The target was a head-tail adaptor protein from Actinomadura, and the binder was a nanobody of 113 residues. The site combined short stretches of β-strand with neighbouring loops, a surface rich in proline and alanine.

Target sequence: MGNPVGAVMGLLAATLGPDSLTVIQPGPTDAHGDPAGPDARALVAGCQVQPAGSTENNDSGDTVTTRMRVYAPAYAPVTATSRIEWNTLPWDVEGEPQVWPGPTGAPHHMEFVIVRTTG

Starting nanobody sequence: EVQLVESGGGVVQPGGSLRLSCVASRIILGLYSVAWYRQTPGNQRDWLATIATNGGTFYADSVKGRFTVSRDNAKNTVYLQMNSLRPEDTALYYCRDETLGYWGQGTLVTVSS

This is the structural model for those sequences.
């Protein structure tokens, strides 16, 4: 089962946590690189978002990078180029999202890090 | 594996109509934004129309008023109704899942006088 509706639509009773994310993929561009069509947006419920640390850029002295680790349903539509809205703030995906197997070897959940830089 | 399969292409005279279908396996298209593109030889794929998860529809200026995108979730299918076809609409037509990035193999539409 490659893309279970229950994990996205809440068919399964268990969730990873109480958090919801909006996943945003950039829309198409025209031949000149200008926006042509809409961004694709998808709500992903049943996630858990946890602190994963913050760093201050000592070279500039005024930027802070905040990282949150996200546990999401295994087939959440998140890629390395996705943007995330969570807690009313915009976040970028850091690195490649990874799908982890459960005890049976079937996909269990997805993990990825989201980052926000302020300054 | 996830597959998107376009069908309904063919040869039609100018002013004619065609209805294209995009059916998916292994994913539920109703959960995702789905778009139609077309490509002529030597050119990039051009975006034509999108149907969003909430049912909203969006069109490129070149096809607005002539093409209509729609969705039938019971059949896991997205359609492109093409009316008032012109010779410049001749192309290979693709559907794409805009959320996950999957492409179909394409269906050829030829509009010739």
């Amino acid at each position: 089962m490659g893309n279970p509706v229950g994990a996205v639509m809440g068919l399964l009773a268990a969730t990873l946590g109480p958090d919801s994310l909006t996943v945003i993929q950039p829309g198409p561009t025209d031949a000149h690189g200008d926006p042509a069509g809409p961004d694709a947006r998808a709500l992903v419920a049943g996630c858990q978002v946890q602190p994963a640390g913050s760093t201050e850029n000592n070279d500039s002295g005024d930027t802070v990078t905040t990282r949150m680790r996200v546990y999401a349903p295994a087939y959440a539509p998140v890629t390395a180029t996705s943007r995330i809205e969570w807690n009313t703030l915009p976040w970028d995906v850091e690195g490649e999202p990874q799908v982890w197997p459960g005890p049976t070897g079937a996909p269990h959940h997805m993990e990825f890090v989201i980052v926000r830089t302020t300054g | 594996e996830v597959q998107l399969v376009e069908s309904g292409g063919g040869v039609v005279q100018p002013g004619g109509s065609l209805r294209l279908s995009c059916v998916a396996s292994r994913i539920i298209l109703g959960l995702y934004s789905v778009a139609w593109y077309r490509q002529t030889p030597g050119n990039q794929r051009d975006w034509l129309a999108t149907i969003a998860t909430n049912g909203g529809t969006f069109y490129a200026d070149s096809v607005k008023g002539r093409f209509t995108v729609s969705r039938d979730n019971a059949k896991n299918t997205v359609y492109l109704q093409m009316n008032s076809l012109r010779p410049e609409d001749t192309a290979l037509y693709y559907c794409r899942d805009e959320t996950l990035g999957y492409w179909g193999q394409g269906t050829l539409v030829t509009v010739s006088s």

All structures and binding outcomes here were predicted by computer, not measured. Residues are numbered sequentially along each chain, not by an antibody convention.

In the starting model, the nanobody's framework residues Y37 and W47 lay against target P28, and W47 also covered target A36, G37 and P38. From CDR2, T50 and F58 met the same P38. In CDR1, I28 touched target V5 and S33 rested on target A40. In CDR3, T99 and L100 leaned on target P77. Each round applied one or two substitutions to the best design so far.

In round 1, the verdict on T99L in CDR3 was improved predicted binding. The threonine had contacted target P77 and made a backbone hydrogen bond to target Q25. With leucine the pose shifted and that bond disappeared, but the side chain now lay across target A40, R41 and A42 as well as P77. The broader nonpolar contact probably outweighed the lost bond. T99L was carried forward.

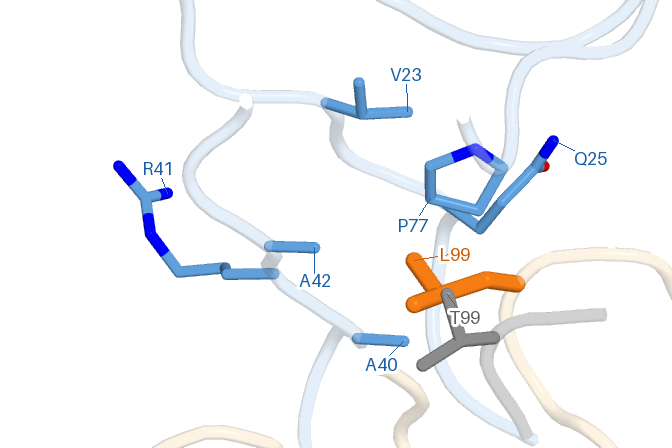
T99L is shown with the old side chain in gray, the new one in orange, and target V23, Q25, A40, R41, A42 and P77 in blue. Only one of the repeated predictions is pictured each time, with dashes for its possible hydrogen bonds; the text goes by what most predictions agree on, which may be fewer bonds.

Round 2 paired S33W in CDR1 with E98Y in CDR3, and in terms of predicted binding this was a long step backward. S33 had sat against target A40, while E98 had only grazed target Q25 and A40. The variant could not be placed reliably on the target. Two large rings may have crowded the interface, although neither substitution could be blamed separately. Both were discarded.

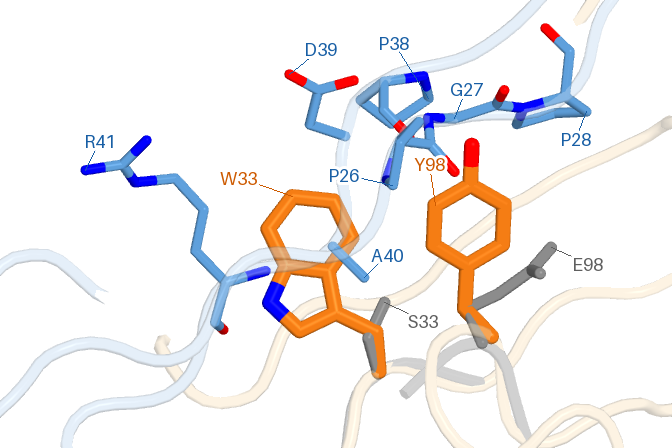
The S33W and E98Y variant is laid onto the earlier pose, beside target P26, G27, P28, P38, D39, A40 and R41.

Engineered into the best design so far in round 3, L99F preserved predicted binding. Phenylalanine kept the leucine's contacts with target A40, R41, A42 and P77 and also reached V23. The patch apparently had room for an aromatic ring, but the extra bulk brought no clear advantage, and leucine stayed.

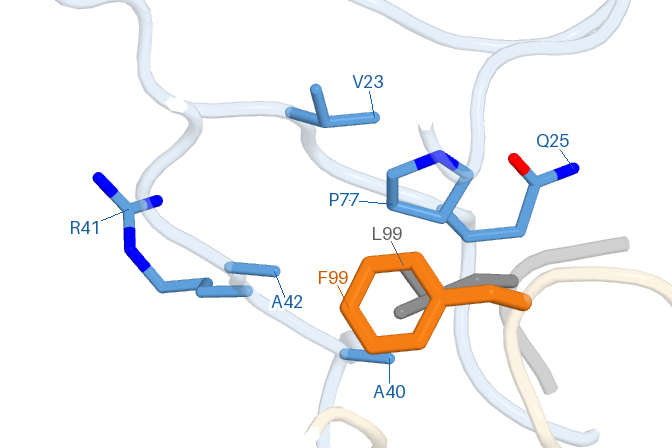
L99F is shown with target V23, Q25, A40, R41, A42 and P77.

Round 4 combined F58Y in CDR2 with L100R in CDR3, and modelled engagement of the target intensified. Tyrosine rested on target P38 just as phenylalanine had. Arginine retained the leucine's contact with target P77 and added a hydrogen bond to the backbone of target Y75. An arginine can do both because its hydrocarbon stem ends in a group rich in hydrogen bond donors. That bond was a plausible source of the gain, but the substitutions were not tested apart. Both joined T99L in the best design so far.

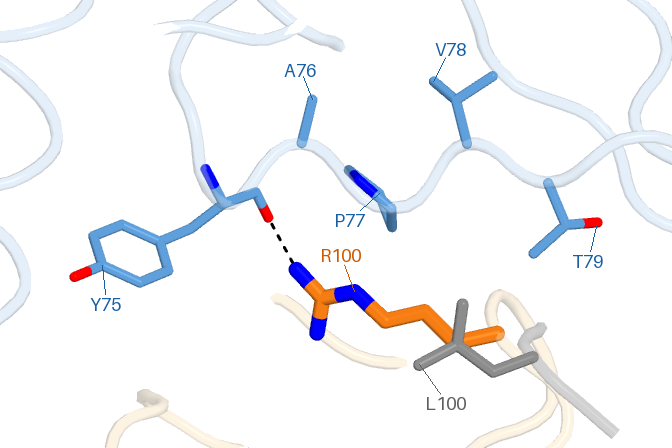
L100R is shown with target Y75, A76, P77, V78 and T79.

For binding to the target, T50I in round 5 was predicted to be highly detrimental. This CDR2 threonine had lain against target P38, and with isoleucine no dependable pose emerged. A more hydrophobic residue might seem a natural partner for proline, but isoleucine both removed a hydroxyl and added bulk, and either change could have disturbed the fit. Threonine was retained.

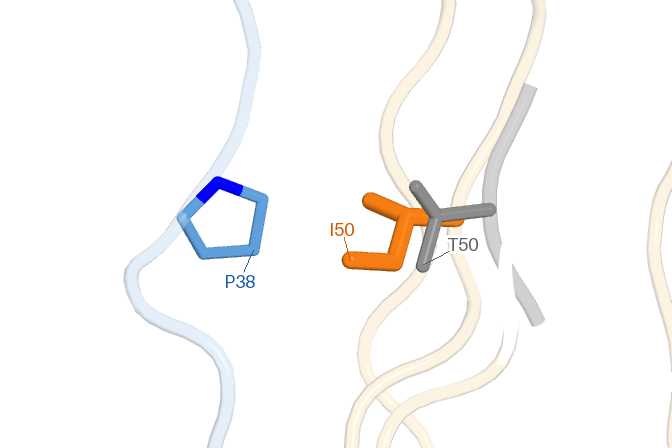
T50I is shown beside target P38.

In round 6, the prediction for L99I placed it below the best design so far. By this stage the CDR3 leucine touched target V23 along with A40, R41, A42 and P77. Isoleucine lost V23, kept the others and recovered the backbone hydrogen bond to target Q25. Like the original threonine, isoleucine branches close to the backbone, a shape that seemed to suit this patch less well than leucine or phenylalanine. Leucine was kept.

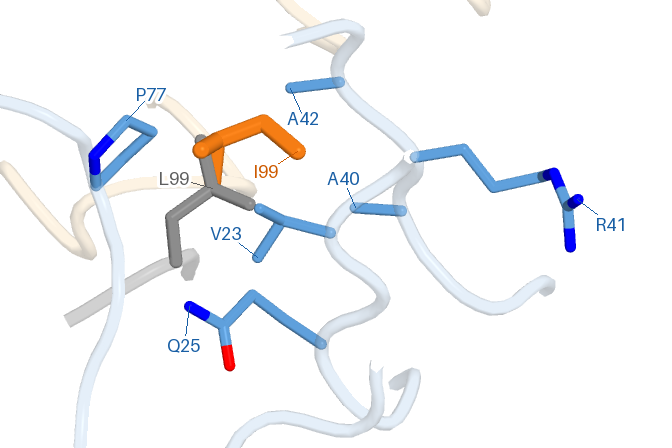
L99I is shown among target V23, Q25, A40, R41, A42 and P77.

The verdict on S33M in round 7 was sharply reduced predicted binding. Serine had fitted against target A40, whereas the methionine variant found no convincing position on the target. Methionine is flexible but much longer than serine, so the result suggested that there was little spare room at this CDR1 position. The substitution was dropped.

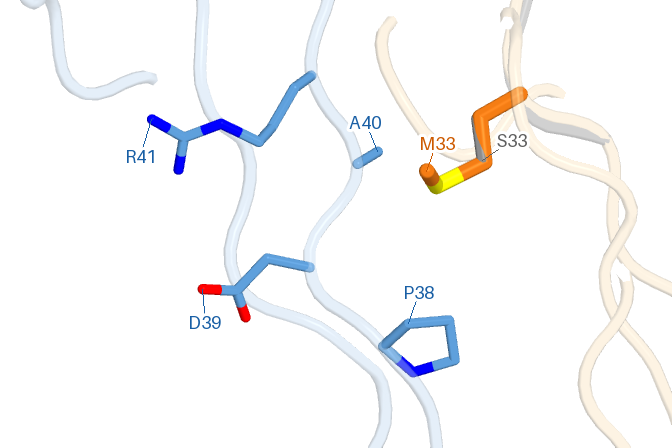
The S33M variant is laid onto the earlier pose, near target P38, D39, A40 and R41.

In terms of expected binding, R100N in round 8 was a large step backward. The CDR3 arginine had lain along target P77 while bonding to the backbone of target Y75, and its replacement left the complex without a trustworthy model. Asparagine can also donate hydrogen bonds, but it was probably too short to reach that backbone, and it lacked the nonpolar surface that both leucine and arginine had offered the proline. Arginine remained.

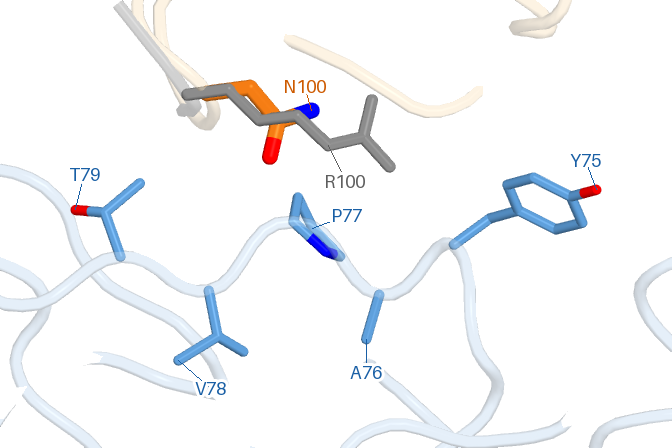
The R100N variant is laid onto the earlier pose, alongside target Y75, A76, P77, V78 and T79.

Introduced in round 9, T50V greatly loosened predicted binding. Where threonine had contacted target P38, valine gave no reliable arrangement of the two proteins. Valine is nearly the same size and shape as threonine, with a methyl in place of the hydroxyl. Taken with T50I, this implicated the loss of the hydroxyl more than bulk, although no hydrogen bond from T50 to the target had been seen. Threonine again stayed.

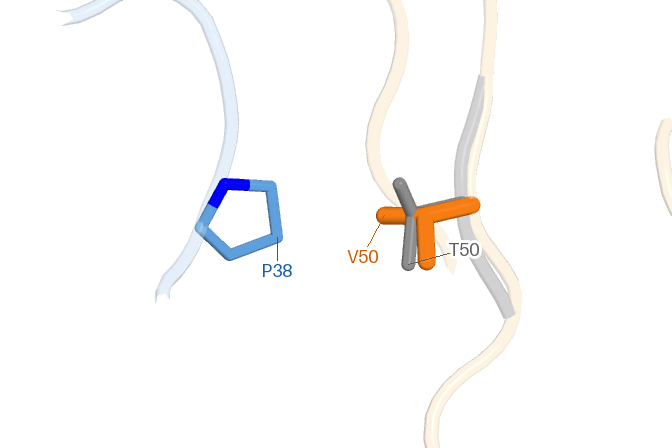
The T50V variant is laid onto the earlier pose, next to target P38.

With T53E in round 10, computed engagement of the target persisted essentially unchanged. In the best design so far, this CDR2 threonine formed a hydrogen bond to the backbone of target R41. Glutamate gave up the bond and simply rested against R41, with no salt bridge apparent despite the opposite charges. One contact seemed to compensate for the other, and T53E was not adopted.

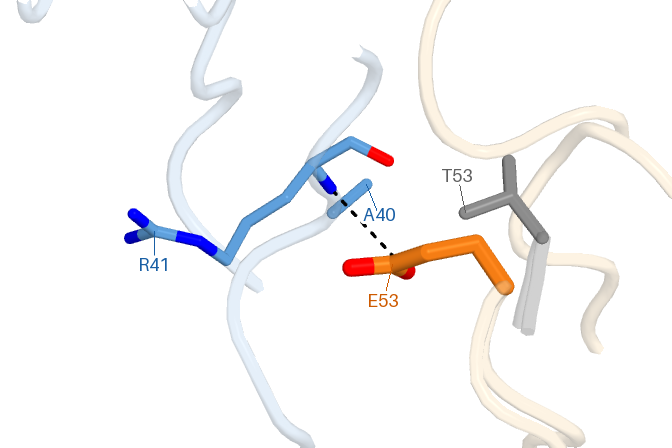
T53E is shown with target A40 and R41.

For binding to the target, Y32Q in round 11 was predicted to be beneficial. The CDR1 tyrosine had made no consistent contact with the target, and glutamine only brushed target A42 and P77. The more visible change lay nearby, where binder I28 and L29 both settled against target Y75. Removing the bulky ring may have allowed the loop to sit more comfortably against the site. Y32Q was carried forward.

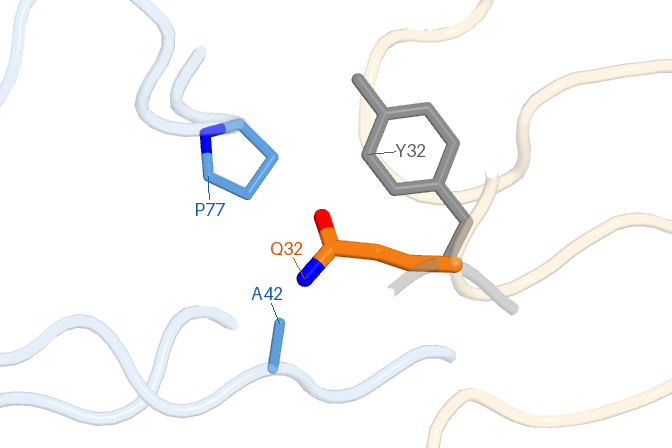
Y32Q is shown with target A42 and P77.

In round 12, the prediction for Q32I placed it about level with the best design so far. Isoleucine made only glancing contact with target P77 and no longer reached A42, while binder I28 and L29 lost their contacts with target Y75. Because this cost so little, those contacts were unlikely to be the whole explanation for the preceding gain. Removal of the tyrosine, common to both variants, fitted the results better. Glutamine was kept.

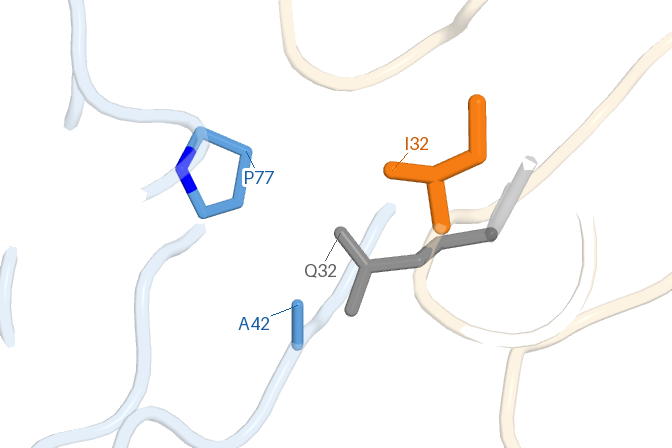
Q32I is shown beside target A42 and P77.

Round 13 joined L29W in CDR1 to E98S in CDR3, and the verdict was much weaker predicted binding. Leucine had leaned on target Y75, whereas tryptophan spread over target V44, A76 and P77 and formed a hydrogen bond to the Y75 backbone. At binder position 98, faint contacts with target Q25 and A40 persisted, and one with P28 vanished. The contacts did not explain the decline, nor could it be assigned to either substitution. Neither was kept.

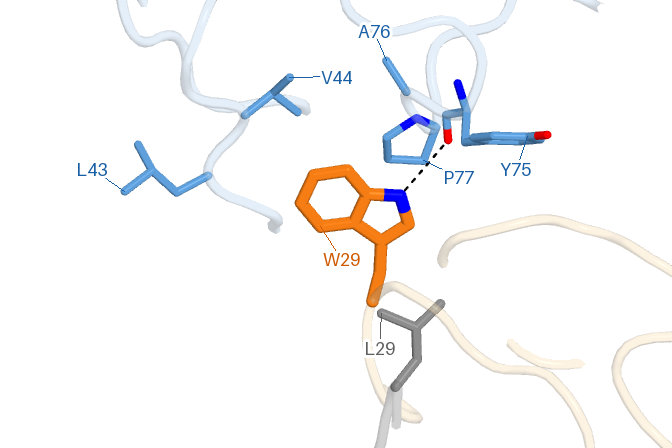
L29W is shown with the old binder laid onto the new pose, near target L43, V44, Y75, A76 and P77.

In terms of modelled binding, L99E in round 14 was a major setback. Leucine had covered target V23, A40, R41, A42 and P77, but the glutamate variant had no well-defined placement. Although target R41 offered a possible charge partner, the patch was mostly nonpolar, and stripping water from a carboxylate to bury it there was probably too costly. L99E was rejected.

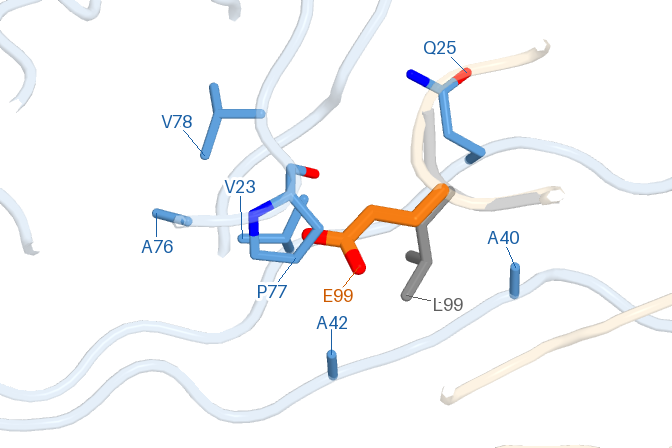
The L99E variant is laid onto the earlier pose, among target V23, Q25, A40, A42, A76, P77 and V78.

Built into the best design so far in round 15, S33P severely weakened predicted binding. The serine's contact with target A40 gave way to a complex that could not be modelled with confidence. Proline is compact, but it restricts the backbone and has neither an amide hydrogen nor a hydroxyl. The position therefore seemed to need serine's backbone geometry or polarity as well as its small size, and serine stayed.

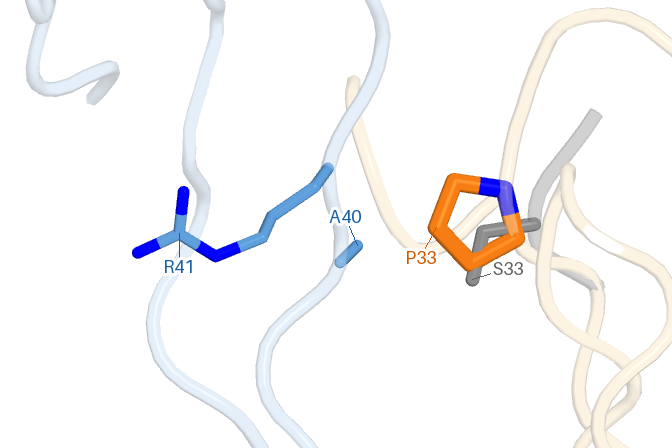
The S33P variant is laid onto the earlier pose, beside target A40 and R41.

With Y58L in round 16, predicted engagement of the target waned steeply. Tyrosine, like phenylalanine before it, had rested on target P38. The leucine variant adopted a different pose, in which this CDR2 residue met target P73, Y75 and A76 instead. Aromatic faces stack well against proline rings, and losing that pairing may have removed an anchor for the earlier orientation. Tyrosine was retained.

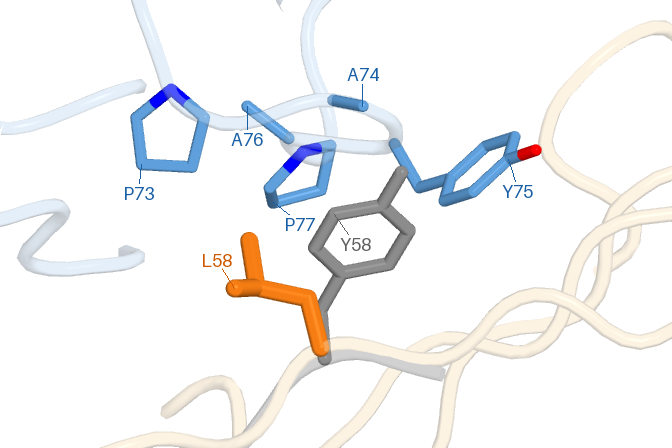
Y58L is shown with the old binder laid onto the new pose, near target P73, A74, Y75, A76 and P77.

Round 17 combined T53E in CDR2 with L99D in CDR3, a pair predicted to be strongly detrimental to binding. The nanobody took up another pose, and neither new residue kept a stable contact with the target. The threonine's bond to the target R41 backbone was gone, as was the leucine's coverage of target V23, A40, R41, A42 and P77. Since T53E alone had been neutral and L99E had fared poorly, the aspartate was the likelier cause. Both substitutions were discarded.

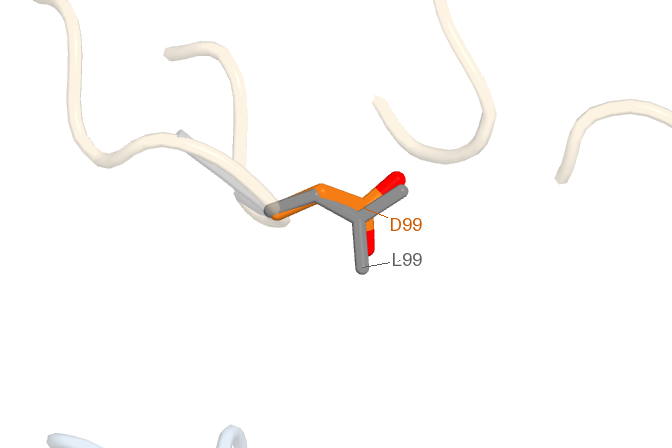
L99D is shown with the old binder laid onto the new pose, with no target residue near enough to be drawn.

The best design overall was the one from round 11, carrying Y32Q, F58Y, T99L and L100R. Its predicted binding was far better than that of the starting nanobody, and its interface was modelled with moderate confidence.

Final nanobody sequence: EVQLVESGGGVVQPGGSLRLSCVASRIILGLQSVAWYRQTPGNQRDWLATIATNGGTYYADSVKGRFTVSRDNAKNTVYLQMNSLRPEDTALYYCRDELRGYWGQGTLVTVSS

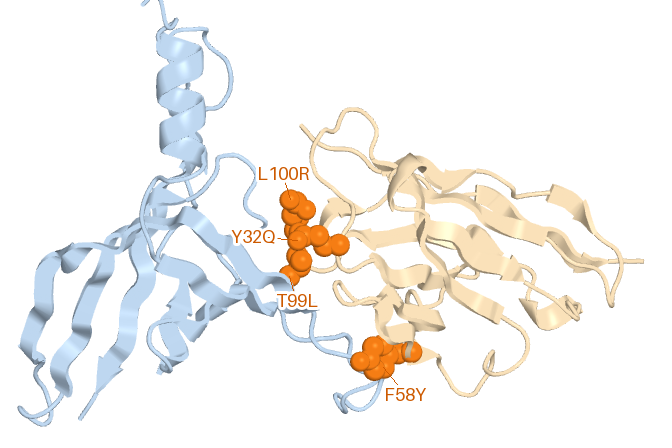
The whole final complex is shown with the target in pale blue, the binder in pale orange, and the side chains that differ from the start as orange spheres.

Taken together, the predictions favored a binder that covered this target's prolines and small nonpolar residues with closely fitting side chains. Binder position 99 called for leucine or phenylalanine over target V23, A40, R41, A42 and P77. Position 100 was well served by arginine, which lay on target P77 and reached the Y75 backbone, although its advantage over leucine was seen only together with F58Y. Around target P28 and P38, the interface rested on an aromatic residue at binder position 58, threonine at 50, and framework Y37 and W47, which were never varied. Serine was preferred at binder position 33, facing target A40. There was more latitude at binder position 53, which accepted threonine or glutamate, and at 32, where glutamine improved on tyrosine and isoleucine did about as well.

In the binder, the predictions argued against acidic or β-branched residues at 99, asparagine at 100, leucine at 58, valine or isoleucine at 50, and long side chains or proline at 33. They also disfavored both paired changes involving E98, though its own role remained unresolved. An added contact or hydrogen bond was not in itself enough to improve predicted binding.